Scientist: An exposed phenylalanine, with methionines nearby along its helix, marks this site on a 4-vinyl reductase 4VR domain-containing protein from a Candidatus Firestonebacteria bacterium.

The target sequence is: MPADNSNIKGSCIKSVCEFVKADAGEQKWQQIIEKLPALDRAAFFGVILPSKWYPIESYFNLLREIEKQIGGAARPDLGIEIGKKIIADGLNSFYRMMMGILNTSWILTKAPSLWKMYFDKETLTILHVSDGRLEVKIDTPLDPPKMYCCAVMGGILQALESSGGRQCRGQEVKCRANHEACCEYHLTWQMK

The starting design, a 63-residue minibinder, is: SIDYEKLDDKELKKVSKKLIKNLKKIANLDHPFSDHAAAKHKELKKAAKAGDNKAARRAIRKI

Co-folded model of the target and the binder:
Amino acid sequence: MPADNSNIKGSCIKSVCEFVKADAGEQKWQQIIEKLPALDRAAFFGVILPSKWYPIESYFNLLREIEKQIGGAARPDLGIEIGKKIIADGLNSFYRMMMGILNTSWILTKAPSLWKMYFDKETLTILHVSDGRLEVKIDTPLDPPKMYCCAVMGGILQALESSGGRQCRGQEVKCRANHEACCEYHLTWQMK
Amino acid sequence: SIDYEKLDDKELKKVSKKLIKNLKKIANLDHPFSDHAAAKHKELKKAAKAGDNKAARRAIRKI
């Protein structure tokens, strides 16, 4: 029984692909894919389907290879940039179609259920919310790479910005990639 | 930003029709929110067909 079968929505991987191509070109994307394990390579070969579920381990391997080939100390915000792209691509189009009825209260209320639209086995828990402050915990069944944790923070920042937050700031205060029990994020913003 | 709790019944029907159309459109797209939109489309459309304005407001709140 595959109790550790954890999946990510293909829209995330498609957004990563588009980000890498825009940032470093089509050839670099192919060079990244070519370095993945054969099973992971097969998962991403050809057309990435936004509504399909993909193994999260394959996504983690993709992010490790991206960090290796285009990341590092020269690109300290790469994970955050990727996470912002992922959430902007999905959430901004949904916001537009909802005709202005969604606001910061909506995203703060819906965050745990919205998380399940992207991750089938991960849990987002709101630990604290107040005016301009949010504390969240992410529980994942597998050990993520650091770039994943950065992308999660970038995604949360983008969701706050898209819902009207200004000068959004974030800090990961616990990180599972550093062998702590969970990923915990503390975020602040100015209401507009 | 639209406060749907303060719309009168005529305005609520107009907004609900537009949201039903847009939710259906998202539901038919290859989009990360397509399944969510399909569920919310069903809830709002059911309330609108019944003429049940309280149910429609609840469905909009739950989007």

Colleague: All structures and binding changes here are computed, and none is measured in the lab.

Scientist: Binder Leu19, in the first helix, rests against target Met98, Met99 and Ile101. I need something at least as good as the start. Does Leu19→Ala clear that bar?

Colleague: Yes, it is predicted to surpass it. Ala19 touches only Ile101, but hydrogen bonds form from binder Tyr4 and Lys18 to the backbone of target Ile101 and Met99. Binder Ile2 trades its backbone bond with target Gly100 for one with Asn103. Despite some lost packing, the smaller residue probably lets this loop settle better. We keep it.

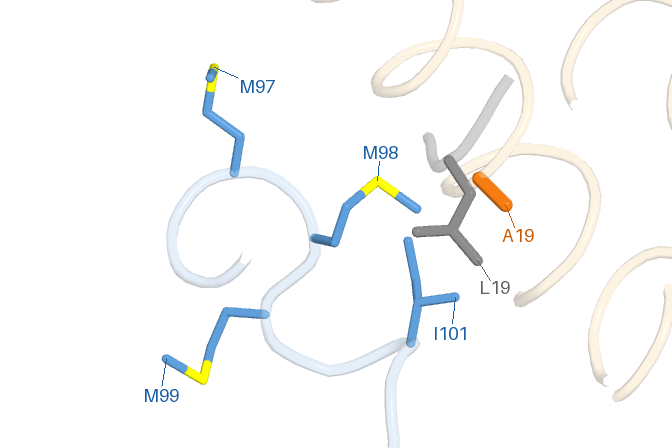
Leu19→Ala beside target Met98, Met99 and Ile101, with the old side chain gray, the new one orange and target residues blue. Dashes in these pictures mark polar contacts in a single prediction; the description keeps to bonds found in a majority of the models.

Scientist: The binder's C-terminal Ile63 now lies against target Met98 and Leu102. Does Ile63→Ser improve or worsen binding?

Colleague: It worsens predicted binding sharply, and no reliable pose emerges. A small polar serine presumably cannot cover those greasy side chains.

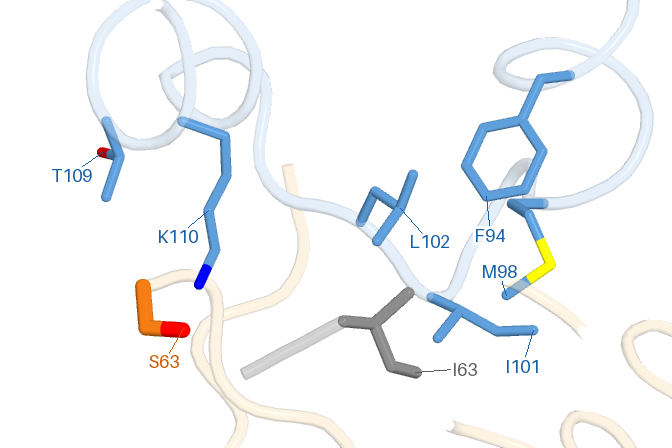
Ile63→Ser laid onto the earlier design's pose, near target Phe94, Met98 and Leu102.

Scientist: Binder Ala37, in the second helix, has no consistent contact with the target. Does Ala37→Leu strengthen or weaken the complex?

Colleague: It weakens the modelled complex greatly, leaving the binder's placement uncertain. There is no lost alanine contact to explain that, though leucine might crowd the binder's own fold.

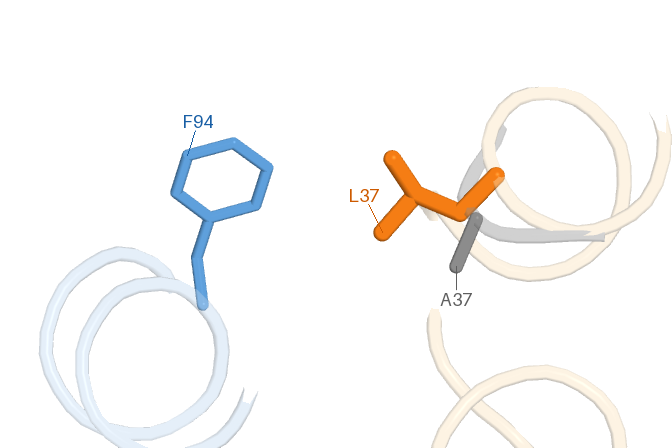
Ala37→Leu near target Phe94.

Scientist: Binder Phe33, in the loop between the first two helices, nestles among target Leu91, Phe94, Leu114, Met117 and Tyr118. Does Phe33→Leu show enhanced affinity over the best design so far?

Colleague: No, predicted affinity is much diminished, with no dependable pose. Leucine is still hydrophobic, so this pocket probably needs the size and flat face of the ring.

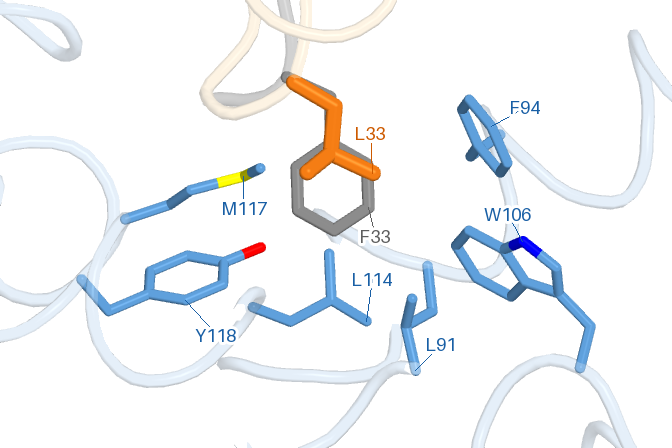
Phe33→Leu among target Leu91, Phe94, Leu114, Met117 and Tyr118.

Scientist: Binder Val15, in the first helix, only grazes target Ile101. Should Val15→Met be avoided?

Colleague: No, it boosts predicted binding. Met15 merely brushes target Gly100, so the contacts don't explain the gain, although methionine generally suits a helix better than valine. The best design so far now carries Leu19→Ala + Val15→Met.

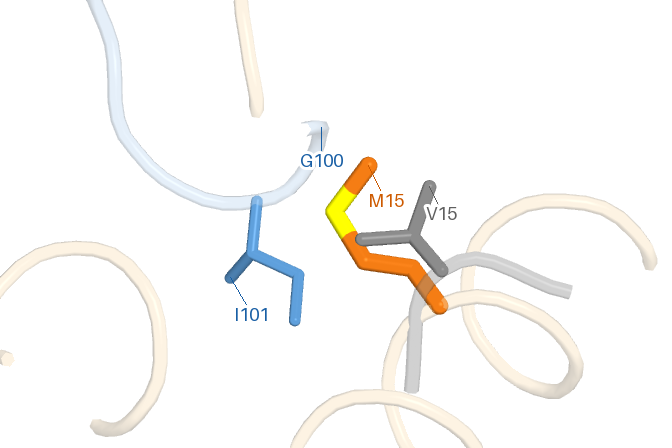
Val15→Met beside target Gly100 and Ile101.

Scientist: Binder loop residue Asp30 touches target Pro50 and hydrogen-bonds to both the side chain and backbone of Ser51. Any binding benefit from Asp30→Tyr?

Colleague: None, it is a large predicted liability. Tyr30 still meets Pro50, but the Ser51 bonds vanish, as does the bond from binder Lys18 to target Met99. A compact carboxylate likely fits Ser51 in a way that tyrosine's distant hydroxyl cannot.

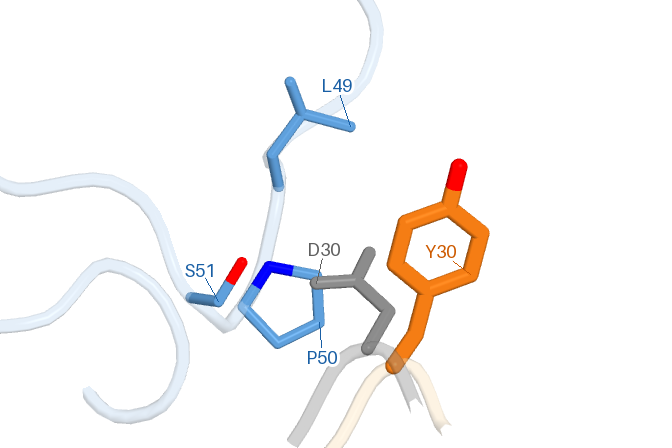
Asp30→Tyr beside target Leu49, Pro50 and Ser51.

Scientist: Take the same Asp30, with its bonds to target Ser51. Does Asp30→Phe at least match the best design so far?

Colleague: No, it is predicted to fall far short, and its position on the target is unresolved. Phenylalanine's side chain cannot hydrogen-bond to Ser51, which probably costs the loop its anchor.

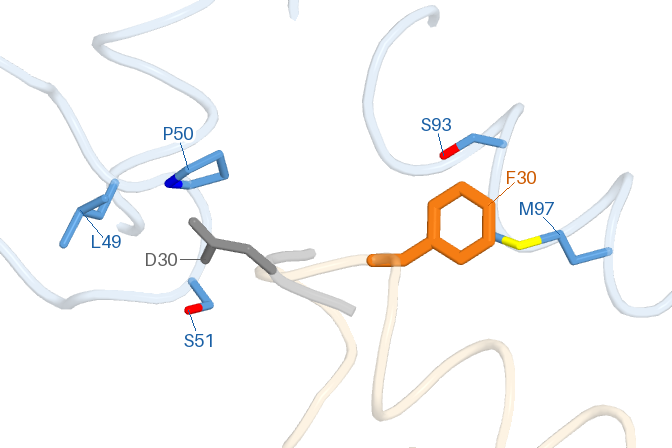
Asp30→Phe laid onto the earlier design's pose, near target Leu49, Pro50 and Ser51.

Scientist: Binder Ile26, in the first helix, sits against target Phe94, Met97 and Met98. Can you tell me whether Ile26→Thr improves or worsens binding?

Colleague: It worsens computed binding severely, and the mutant has no trustworthy pose. Threonine keeps the branched shape but is smaller and brings a hydroxyl, which this oily patch probably accommodates poorly.

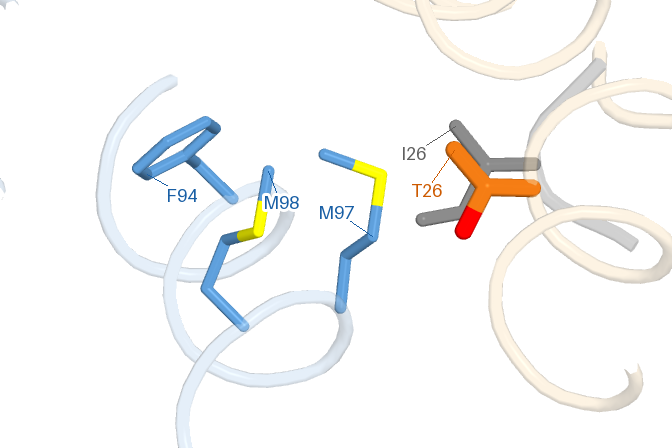
Ile26→Thr against target Phe94, Met97 and Met98.

Scientist: Binder His31, in the loop, hydrogen-bonds to target Ser93 and leans on Phe94. Does His31→Leu strengthen or weaken the complex?

Colleague: It is expected to weaken it greatly, and no convincing arrangement is found. Histidine offers a ring for Phe94 and a polar nitrogen for Ser93, and leucine's nonpolar bulk apparently cannot substitute.

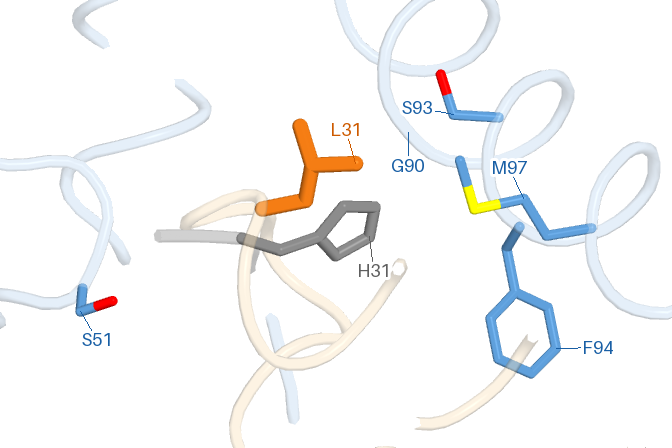
His31→Leu near target Gly90, Ser93 and Phe94.

Scientist: Back to binder Ile26, against target Phe94, Met97 and Met98. Does Ile26→Val enhance affinity?

Colleague: No, predicted affinity is comparable, so Ile26 stays. Val26 loses Met98 but holds Phe94 and Met97. Since valine and threonine are similar in size, polarity looks like threonine's main problem.

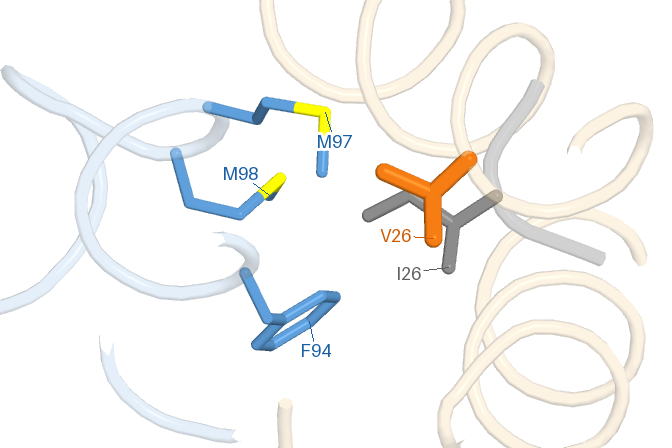
Ile26→Val against target Phe94, Met97 and Met98.

Scientist: Binder Ala19 touches just target Ile101. With Met15 in place, should the reversal Ala19→Leu be avoided?

Colleague: Yes, predicted binding drops. Leu19 regains target Met98 and Met99, and binder Tyr4 and Met15 gain packing. However, the hydrogen bonds from binder Ile2, Tyr4 and Lys18 to target Asn103, Ile101 and Met99 disappear, with Ile2 returning to Gly100. That network seems worth more than the extra hydrophobic contact.

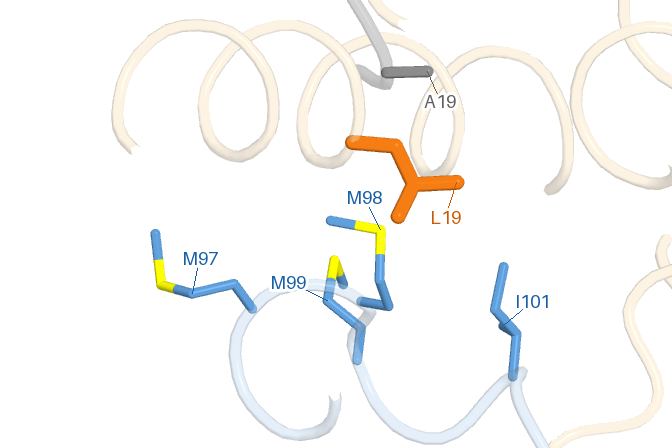
Ala19→Leu beside target Met98, Met99 and Ile101.

Scientist: Binder Tyr4, near the N-terminus, hydrogen-bonds to the backbone of target Ile101. Any benefit from Tyr4→Phe?

Colleague: None, the predicted cost is large. Phe4 makes no lasting contact, and binder Ile2 lets go of target Ile101 and Asn103. Farther away, binder Asp30 loses its bond to the Ser51 side chain, while binder His31 gains target Met97. Only a hydroxyl is removed, so it probably pins this end of the binder.

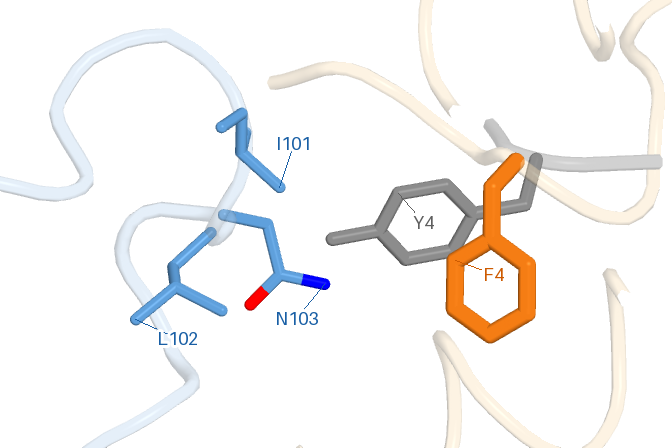
Tyr4→Phe near target Ile101, Leu102 and Asn103.

Scientist: And Tyr4→Leu, replacing that same partner of target Ile101? Does it hold up against the best design so far?

Colleague: No, it falls short in the prediction. Leu4 has no stable contact. Binder Ile2 picks up target Gly100 but loses its Asn103 bond, and binder Lys18 loses its Met99 bond. The missing hydroxyl is again the likely cause, though the contacts don't clearly show why phenylalanine fares worse.

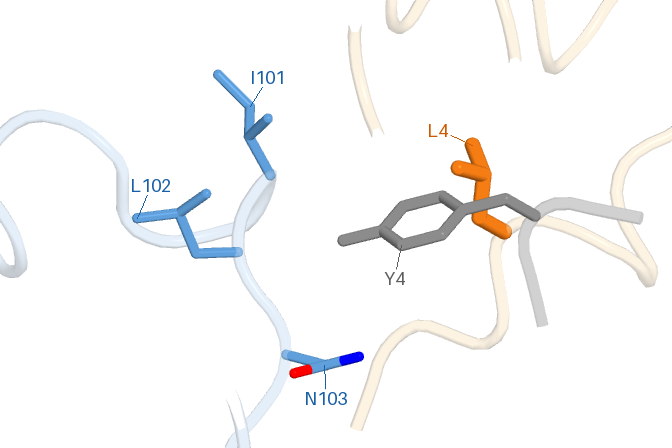
Tyr4→Leu near target Ile101, Leu102 and Asn103.

Scientist: Binder Asp30 sits by target Pro50 and bonds to Ser51. Does Asp30→Trp improve or worsen binding?

Colleague: It worsens modelled binding by a wide margin. Trp30 keeps Pro50, binder Met15 and Asn22 gain target Ile101, and binder Pro32 gains Gly90. Yet the Ser51 bonds go, along with binder Lys18's bond to Met99. As with the other aromatics, bulk seems a poor exchange for aspartate's polar fit.

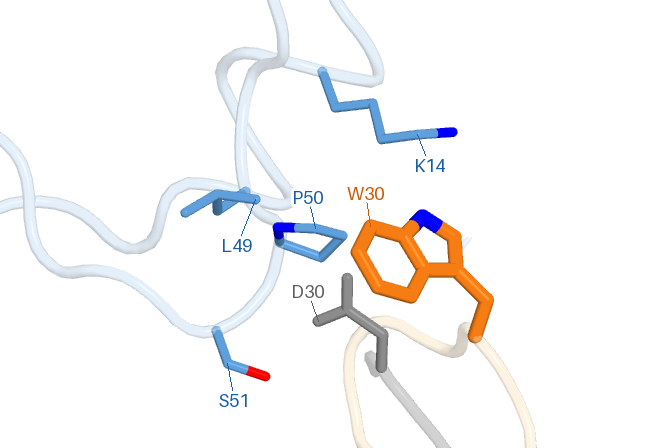
Asp30→Trp beside target Leu49, Pro50 and Ser51.

Scientist: Binder Arg61, in the third helix, makes only glancing contact with target Lys110. Does Arg61→Ala strengthen or weaken the complex?

Colleague: Neither, according to the prediction, so Arg61 stays. Ala61 makes a backbone hydrogen bond to Lys110, which requires no particular side chain. The arginine probably contributes little at this edge.

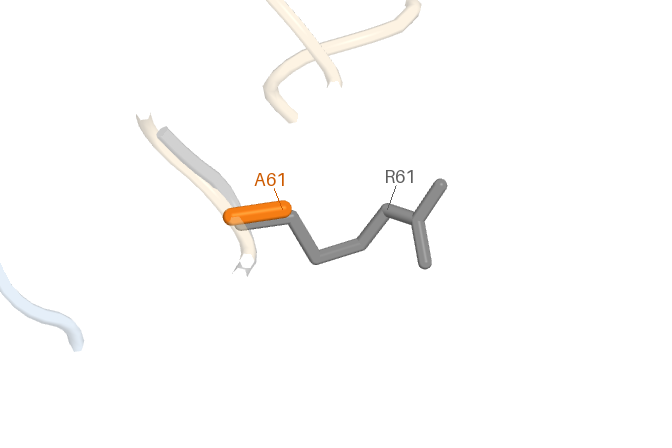
Arg61→Ala, with no target residue near enough to be drawn.

Scientist: Binder Lys18, in the first helix, hydrogen-bonds to the backbone of target Met99 and lies along Ile101. Does Lys18→Asn show enhanced affinity?

Colleague: No, expected affinity is greatly diminished, and the binder cannot be placed with confidence. Asparagine is probably too short to reach that backbone while covering Ile101, and it is also less suited to helices.

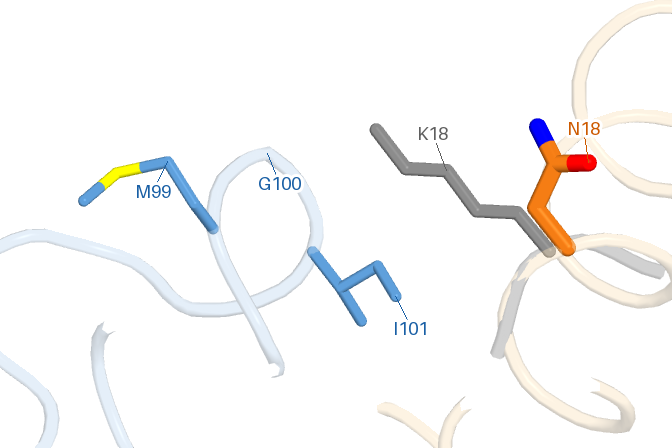
Lys18→Asn laid onto the earlier design's pose, near target Met99, Gly100 and Ile101.

Scientist: Binder Pro32, in the loop, touches target Ser11 and makes a backbone hydrogen bond to Lys9. Should Pro32→Ala be avoided?

Colleague: Not necessarily; it is predicted to be neutral, and Pro32 stays. Ala32 loses Ser11 but retains the Lys9 bond, while binder Phe33 gains target Gly90. The backbone seems to matter more here than the proline ring.

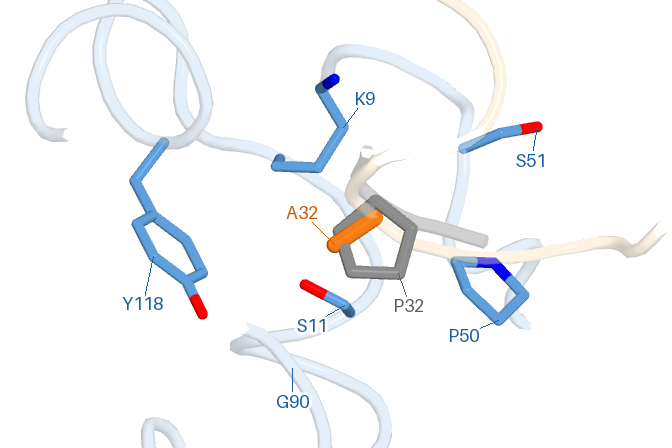
Pro32→Ala near target Lys9, Ser11 and Tyr118.

Scientist: Binder Tyr4 bonds to the backbone of target Ile101. Any binding benefit from Tyr4→Thr?

Colleague: None, it is a predicted liability. Thr4 has no persistent contact, and binder Ile2 loses its bond to target Asn103. Threonine has a hydroxyl, but presumably lacks tyrosine's reach.

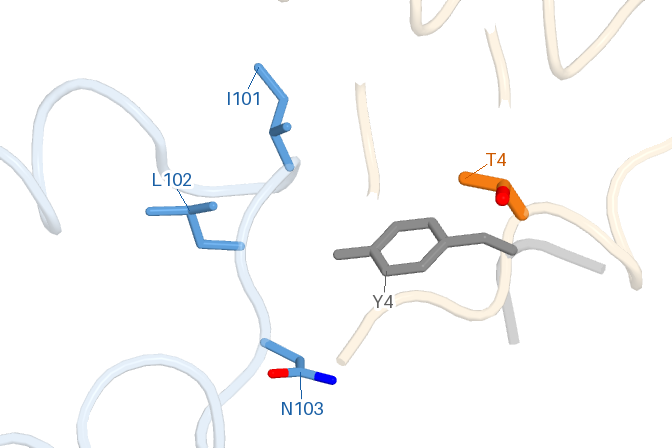
Tyr4→Thr near target Ile101, Leu102 and Asn103.

Scientist: Which design comes out best overall?

Colleague: The one with Leu19→Ala + Val15→Met. It has a confidently modelled interface and is predicted to bind far better than the start.

Its sequence is: SIDYEKLDDKELKKMSKKAIKNLKKIANLDHPFSDHAAAKHKELKKAAKAGDNKAARRAIRKI

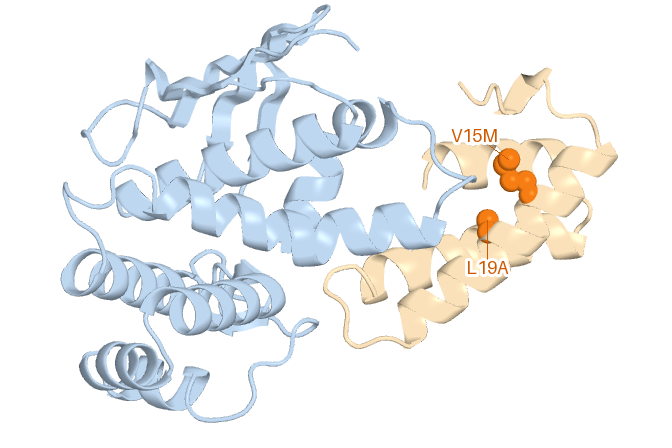
The whole final complex, with the target pale blue, the binder pale orange and the side chains from Leu19→Ala + Val15→Met as orange spheres.

Scientist: So what does this target want from a binder?

Colleague: The predictions favor hydrophobic cover around target Phe94, Met97 and Met98. On the binder, that means the Phe33 ring in the neighboring pocket, isoleucine or valine at 26, and Ile63 against target Met98 and Leu102.

They also favor precise polar contacts around that patch: binder Asp30 with target Ser51, His31 with Ser93, and the long side chains of Tyr4 and Lys18 with the backbone of Ile101 and Met99. Alanine at binder position 19 seems to make room for those backbone bonds. Methionine is preferred to valine at 15 for unclear reasons, and positions 32 and 61 tolerate alanine.

The modelled results argue against small polar residues at binder positions 26 and 63, aromatics at 30, leucine at 19, 31, 33 or 37, and shortening Tyr4 or Lys18. Added packing is not favored when it comes at the cost of those hydrogen bonds.